# Changing a minibinder against a PadR-like regulator

Our target is a transcriptional regulator of the PadR-like family from Arcanobacterium haemolyticum, or possibly one domain of it.

Target sequence: MRDNRSGKALTETSLLILLAFRQETHGYGAKIVIEERTGGRVKLGMGTLYGAINNMLEKGWIREVSRPSGKINYRITPHGEEQVVRERHRLVELLHLIGSDNGGAR

The site combines a helical stretch from Met46 to Leu57, the loop residue Gly45, and strands carrying Glu64, Ile72 and Tyr74. Against it we have a 66-residue minibinder.

Starting binder: ESFIARALRTHEGDPMYVAFKIANYHRRNVGYDRADFRRFLERAGLSPEIARNALEFFDEFLAESQ

A model of the two together, with the target as the first chain:
């Protein structure tokens, strides 16, 4: 089933997780990266994180990467990157509106 | 093939994710009874690490359902 609507919103959490997986890491590593990038504002519970990982694996937005140690890392896929790009465009449009809104312009 | 056997086979090397899938499967398909889930984990013969983390995930789900 195709979704022809562009600019589908991601939650802040989903966006942050996808961005964290632009670098190959395990789930806890993504949690740490997000905390660092948000200056501690966003601290994900492990259940929330793994729920999102599960959903993103099912959607093909991230993939598992096997390490020589036998441990599994995750990494964003091209399909996941597409979601980030669409969200960026949506946010740029909103930012433009906020900055150029003239109170009901005449 | 049982759900647990499939999870262990499919996600070897990712014990946190296996623990999540077991807890999530149980709450979605069996229910939120903590004592029942604890007994299920005891019978399943899982590693202590996977069982402990699965119970922790289940406790998070239980807290959210209340």
């Amino acid at each position: 089933m195709r979704d022809n609507r562009s600019g589908k919103a991601l939650t802040e959490t989903s966006l942050l997780i996808l961005l964290a997986f632009r670098q190959e890491t395990h789930g806890y590593g993504a949690k740490i990266v997000i905390e660092e990038r948000t200056g501690g504002r966003v601290k994900l519970g492990m259940g929330t994180l793994y729920g999102a990982i599960n959903n993103m694996l099912e959607k093909g937005w991230i993939r598992e990467v096997s390490r020589p140690s036998g441990k599994i890392n995750y990494r964003i896929t091209p399909h996941g990157e597409e979601q980030v790009v669409r969200e960026r465009h949506r946010l740029v449009e909103l930012l433009h509106l906020i900055g150029s809104d003239n109170g009901g312009a005449r | 093939e049982s759900f647990i056997a499939r999870a262990l086979r499919t996600h070897e090397g990712d014990p946190m994710y296996v623990a999540f899938k077991i807890a999530n499967y149980h709450r979605r398909n069996v229910g939120y009874d903590r004592a029942d889930f604890r007994r299920f984990l005891e019978r399943a013969g899982l590693s202590p690490e996977i069982a402990r983390n699965a119970l922790e995930f289940f406790d998070e789900f239980l807290a959210e359902s209340q």

The structures are computed, and every gain or loss in binding is a prediction rather than a measurement. Each variant changes one binder residue and is compared with the parent sequence, the best design up to that point.

## F20H

We begin in helix 2 with F20H, which is predicted to impair binding severely. The binder's Phe20 lies against target Tyr50, Gly51 and Asn54, while the histidine variant cannot be placed reliably. A smaller, more polar ring probably covers this surface poorly.

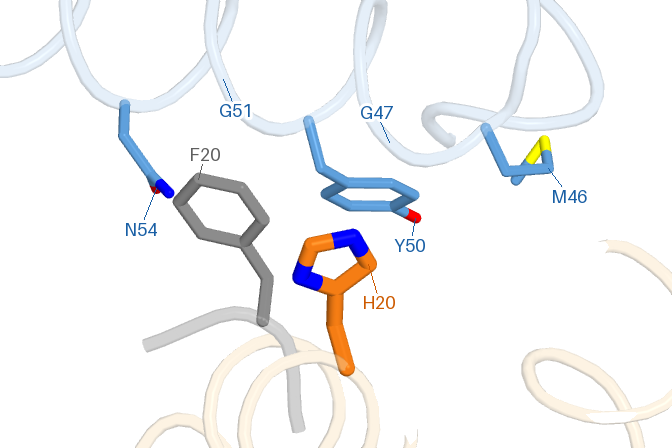
F20H beside target Tyr50, Gly51 and Asn54, with the old side chain gray, the new one orange and target residues blue. Throughout, dashed lines are the polar contacts of just the one model drawn; the text follows the consensus of the predictions, so the two can differ.

## D14G

D14G, in a loop, is predicted to be very harmful. Although the binder's Asp14 sits near the like-charged target Glu64, it touches target Ile72 and hydrogen-bonds to Tyr74. Glycine has no side chain for either job, and no dependable complex emerges.

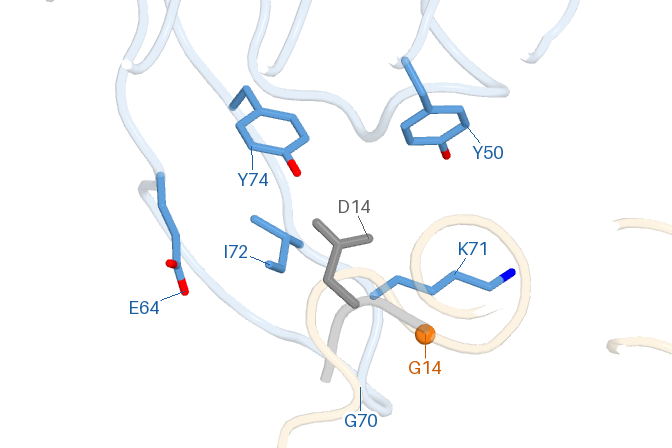
D14G with target Glu64, Ile72 and Tyr74.

## E60R

In helix 4, E60R is predicted to impair binding greatly. The binder's Glu60 hydrogen-bonds to the backbone of target Gly47; with arginine, the binding mode becomes uncertain. A carboxylate can accept a bond from a backbone NH, which arginine's side chain cannot.

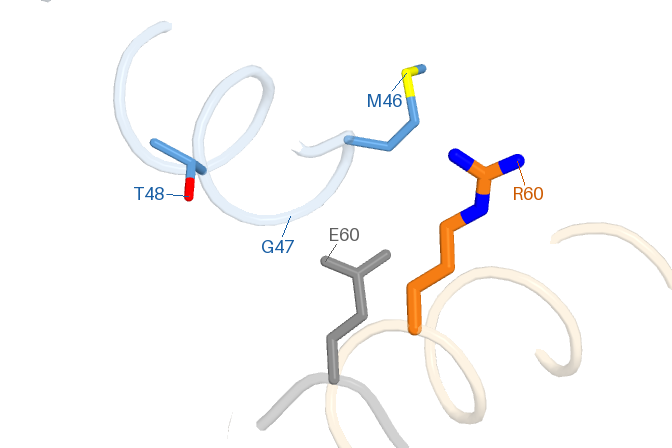
E60R near target Met46, Gly47 and Thr48.

## M16Y

For M16Y, in helix 2, the prediction is much weaker binding. The binder's Met16 rests on target Tyr50, and the variant finds no convincing fit. Perhaps a rigid ring cannot settle where flexible methionine does.

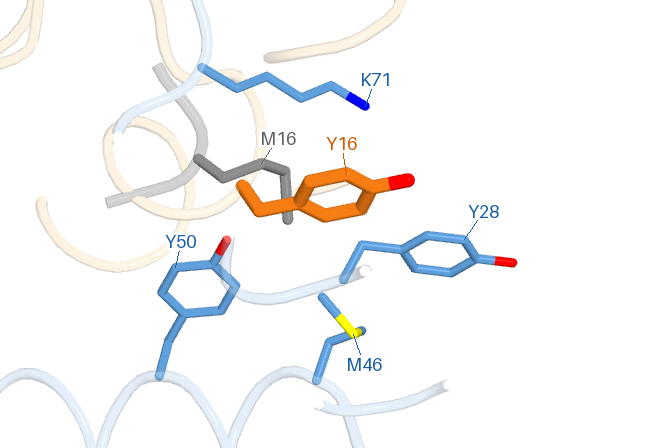
M16Y beside target Met46 and Tyr50.

## Y17M

Next door, Y17M is predicted to improve binding. The binder's Tyr17 contacts target Tyr50, Asn54 and Leu57, with a hydrogen bond to Asn54. Methionine gives up that bond and Leu57, keeps touching Tyr50 and Asn54, and reaches Ile53. A pliable nonpolar chain may fit this helix face well enough to outweigh the lost bond. This variant becomes the parent sequence.

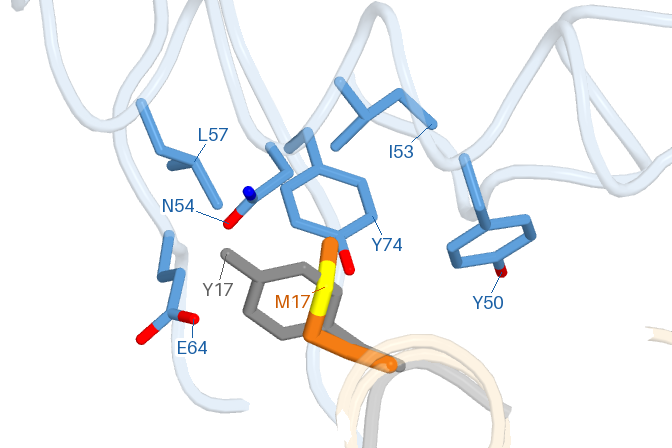
Y17M with target Tyr50, Ile53, Asn54 and Leu57.

## F57Y

F57Y, in helix 4, is predicted to be harmful. The binder's Phe57 meets target Met46, Gly47 and Tyr50, whereas tyrosine loses Tyr50. The binder's Glu60 and Glu64 gain hydrogen bonds to target Thr48, but these apparently cannot compensate for a bulkier, more polar ring.

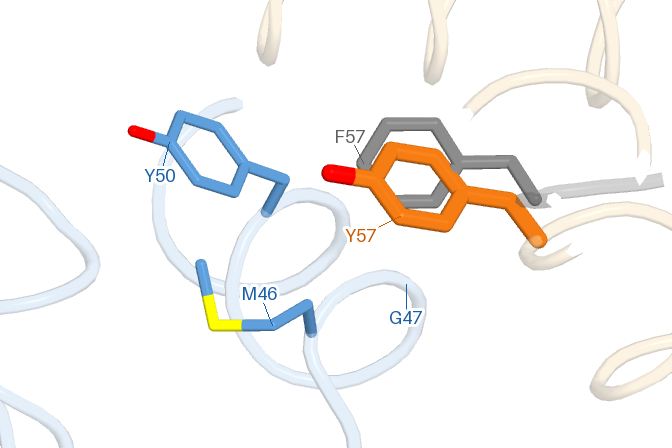
F57Y facing target Met46, Gly47 and Tyr50.

## F20Y

F20Y is predicted to be harmless, with no real gain, so we keep the parent sequence. Both rings lie on target Tyr50 and Gly51. Taken with histidine, this suggests that the six-membered aromatic ring matters and a hydroxyl is tolerated.

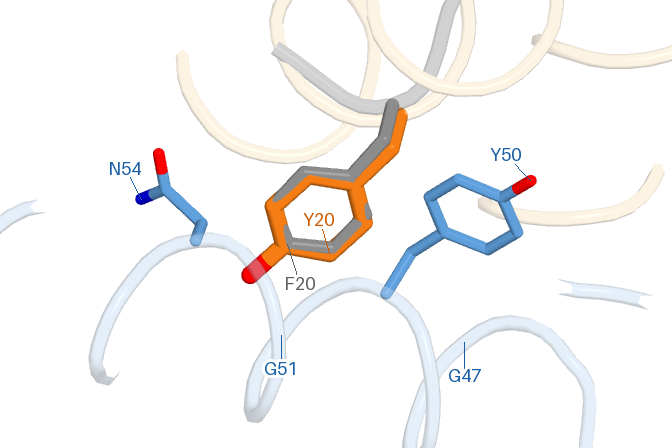
F20Y against target Tyr50 and Gly51.

## K21E

Reversing a charge in helix 2, K21E is predicted to be highly harmful. The binder's Lys21 hydrogen-bonds to target Asn54 in the parent sequence, and the glutamate variant has no trustworthy placement. Lysine's reach or its amino group may be needed.

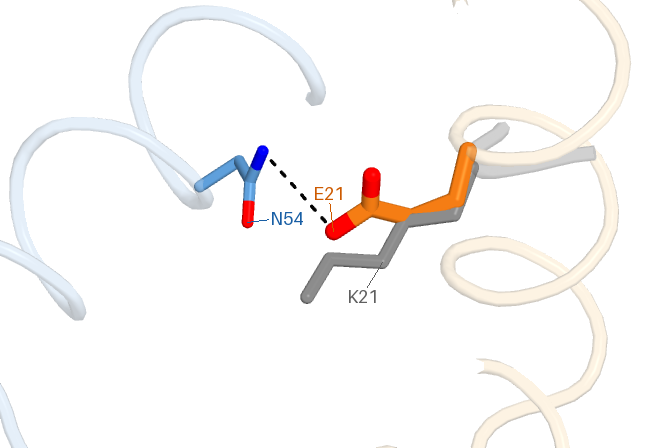
K21E near target Asn54.

## F57V

With F57V, binding is predicted to improve. Of the ring's partners, target Met46, Gly47 and Tyr50, valine retains only Gly47. However, the binder's Met16 now reaches target Met46, and its Glu60 bonds to the backbone of target Thr48. Given the tyrosine result, a small nonpolar residue plausibly lets its neighbours seat better. We carry Val57 forward alongside Met17.

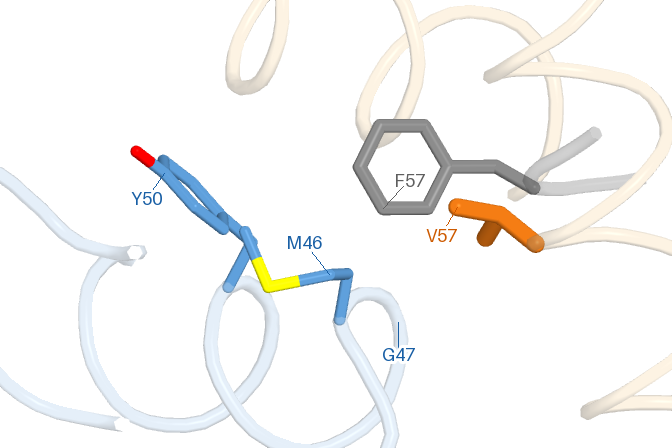
F57V with target Met46, Gly47 and Tyr50.

## V30P

V30P is predicted to impair binding. Neither residue makes lasting contact with the target, though the binder's Asp14 no longer sits close to target Glu64. The contacts do not explain the result; proline may disturb helix 2, since it lacks a backbone NH.

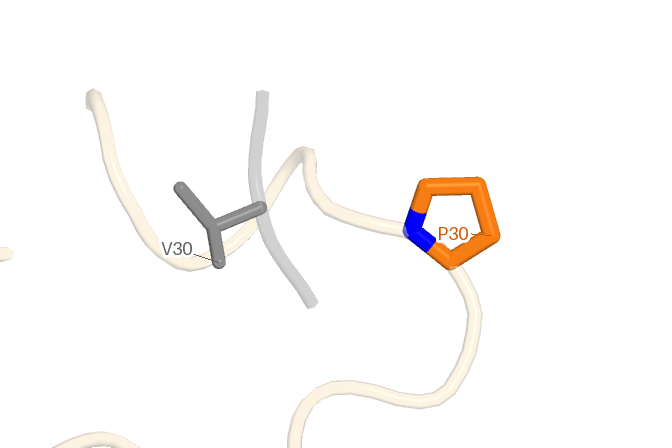
V30P, with the old binder laid onto the new pose and no target residue close enough to draw.

## N53L

A large loss of binding is predicted for N53L, in helix 4. Neither side chain holds on to the target, yet binder Val57 loses target Gly47, and binder Glu60 loses its bond to the target's Thr48 backbone. The effect looks indirect, perhaps through a shift of this helix.

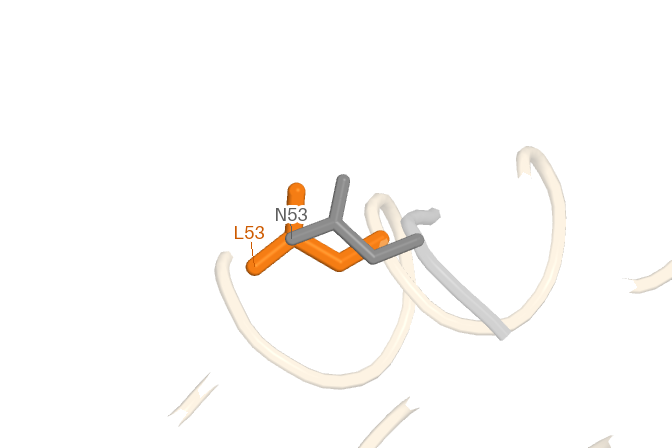
N53L, with no target residue close enough to draw.

## K21R

K21R preserves the charge and is predicted to be very harmful. The binder's Lys21 now only grazes target Asn54, while arginine hydrogen-bonds to it. That added bond does not account for the outcome, and positive charge alone appears insufficient.

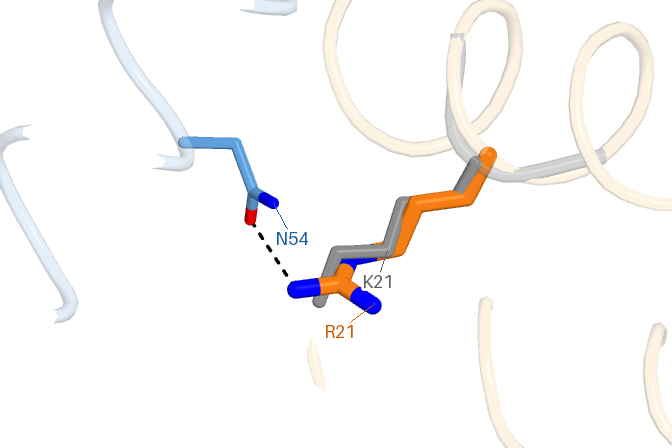
K21R beside target Asn54.

## D14N

D14N is predicted to impair binding sharply. Asparagine keeps the contact with target Ile72 and the bond to Tyr74, and removes the like-charge pairing with target Glu64. But the binder's Gly13 loses its backbone bond to Ile72. Together with D14G, this suggests that aspartate helps hold the loop in shape.

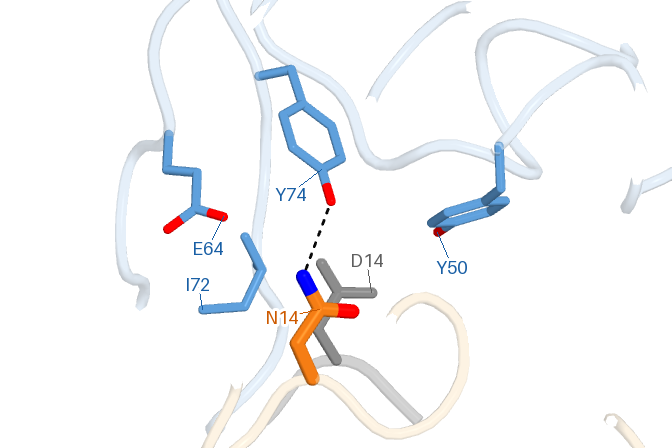
D14N among target Glu64, Ile72 and Tyr74.

## G13S

In the same loop, G13S is predicted to be harmful. The binder's Gly13 makes a backbone-to-backbone hydrogen bond with target Ile72, which serine merely leans against. Binder Asp14 leaves target Glu64 and now touches and bonds to target Tyr50. A side chain seems to push the loop out of register.

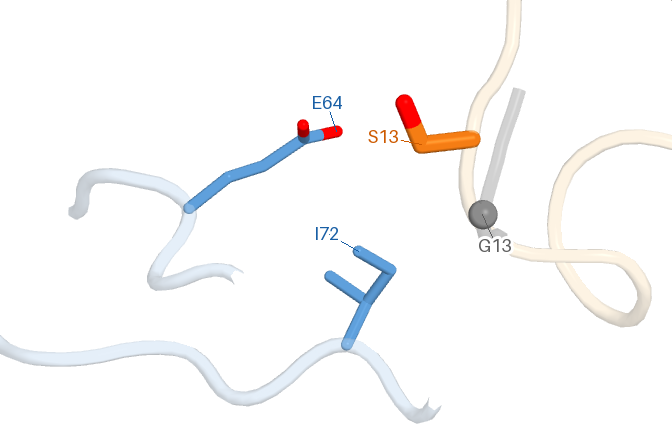
G13S near target Glu64 and Ile72, with the old binder laid onto the new pose.

## E60K

E60K is predicted to be severely harmful. In this parent sequence, binder Glu60 touches target Gly45 and bonds to the backbone of Met46, Gly47 and Thr48. Lysine, like arginine, leaves the complex poorly defined. Exposed NH groups at the start of a helix likely call for a negative partner.

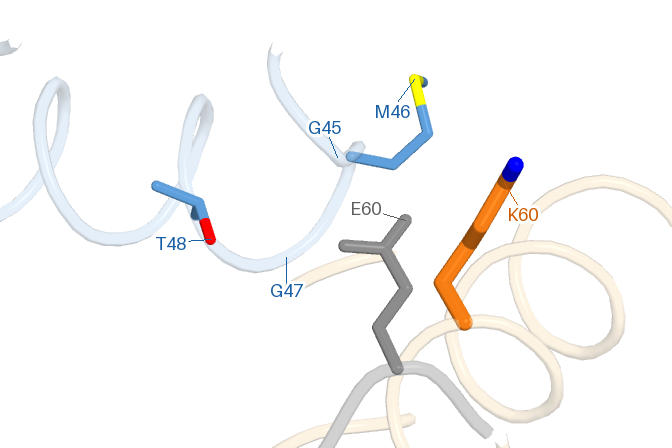
E60K beside target Gly45, Met46, Gly47 and Thr48.

## G13A

The prediction for G13A is greatly impaired binding. Glycine's backbone bond to target Ile72 gives way to a glancing contact, and binder Asp14 again parts from target Glu64. As with serine, the loop may need glycine's compactness or backbone freedom.

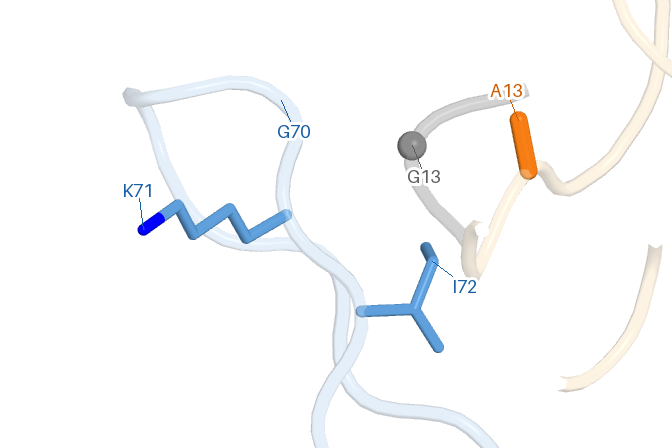
G13A near target Gly70, Lys71 and Ile72.

## R28K

R28K, in helix 2, is predicted to leave binding about unchanged, and the parent sequence stays. Neither residue engages the target consistently, and both are long and positive, which probably explains the indifference.

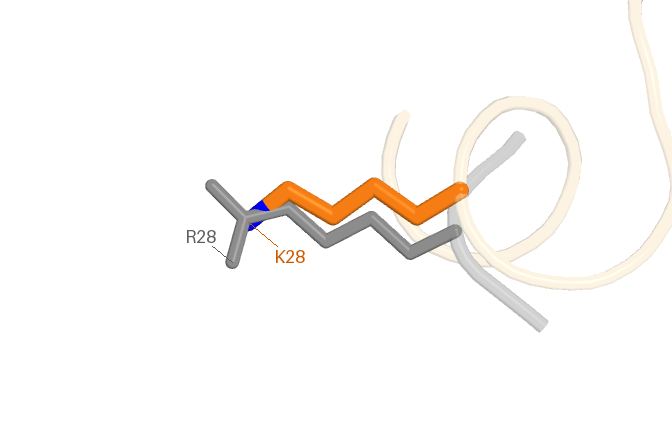
R28K, with no target residue close enough to draw.

## K21Y

K21Y is predicted to impair binding badly. The binder's Lys21 only brushes target Asn54, yet tyrosine yields no credible arrangement. Lysine is favored over all three replacements, for reasons its slight contact does not reveal.

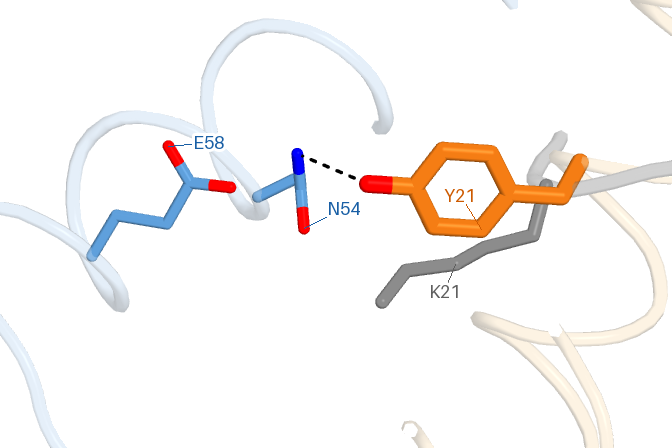
K21Y near target Asn54 and Glu58.

## What this target wants

The best design carries Y17M and F57V. It is predicted to bind far better than the starting binder, and its interface is modelled with confidence.

Final binder: ESFIARALRTHEGDPMMVAFKIANYHRRNVGYDRADFRRFLERAGLSPEIARNALEVFDEFLAESQ

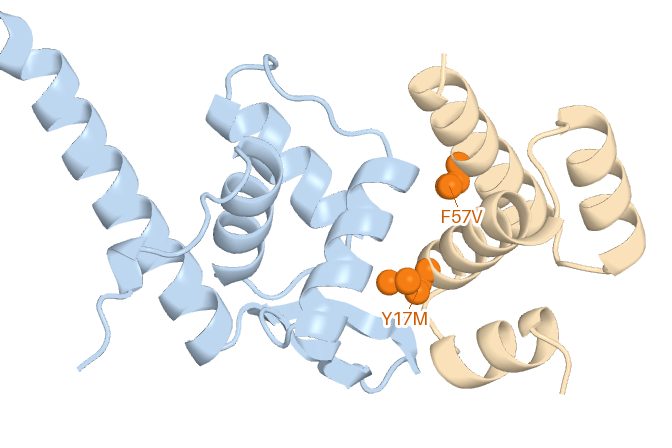
The final complex, with the target pale blue, the binder pale orange and the changed side chains as orange spheres.

The predictions favor three anchors. First, the binder's loop needs Gly13 for backbone pairing with target Ile72, and Asp14 for bonding to target Tyr74, despite the nearby negative charge. Second, helix 2 covers target Tyr50 and its neighbours with flexible methionines at 16 and 17 and phenylalanine or tyrosine at 20. Third, helix 4 offers a small nonpolar Val57 to target Gly47 and an acidic Glu60 to the adjoining backbone, while binder Glu64 bonds to target Thr48.

In the binder, they argue against side chains at 13, positive charge at 60, tyrosine at 16 or 57, and histidine at 20. They also favor keeping Lys21, Val30 and Asn53, where the changes tried are predicted to be harmful even though these residues have little or no direct hold on the target.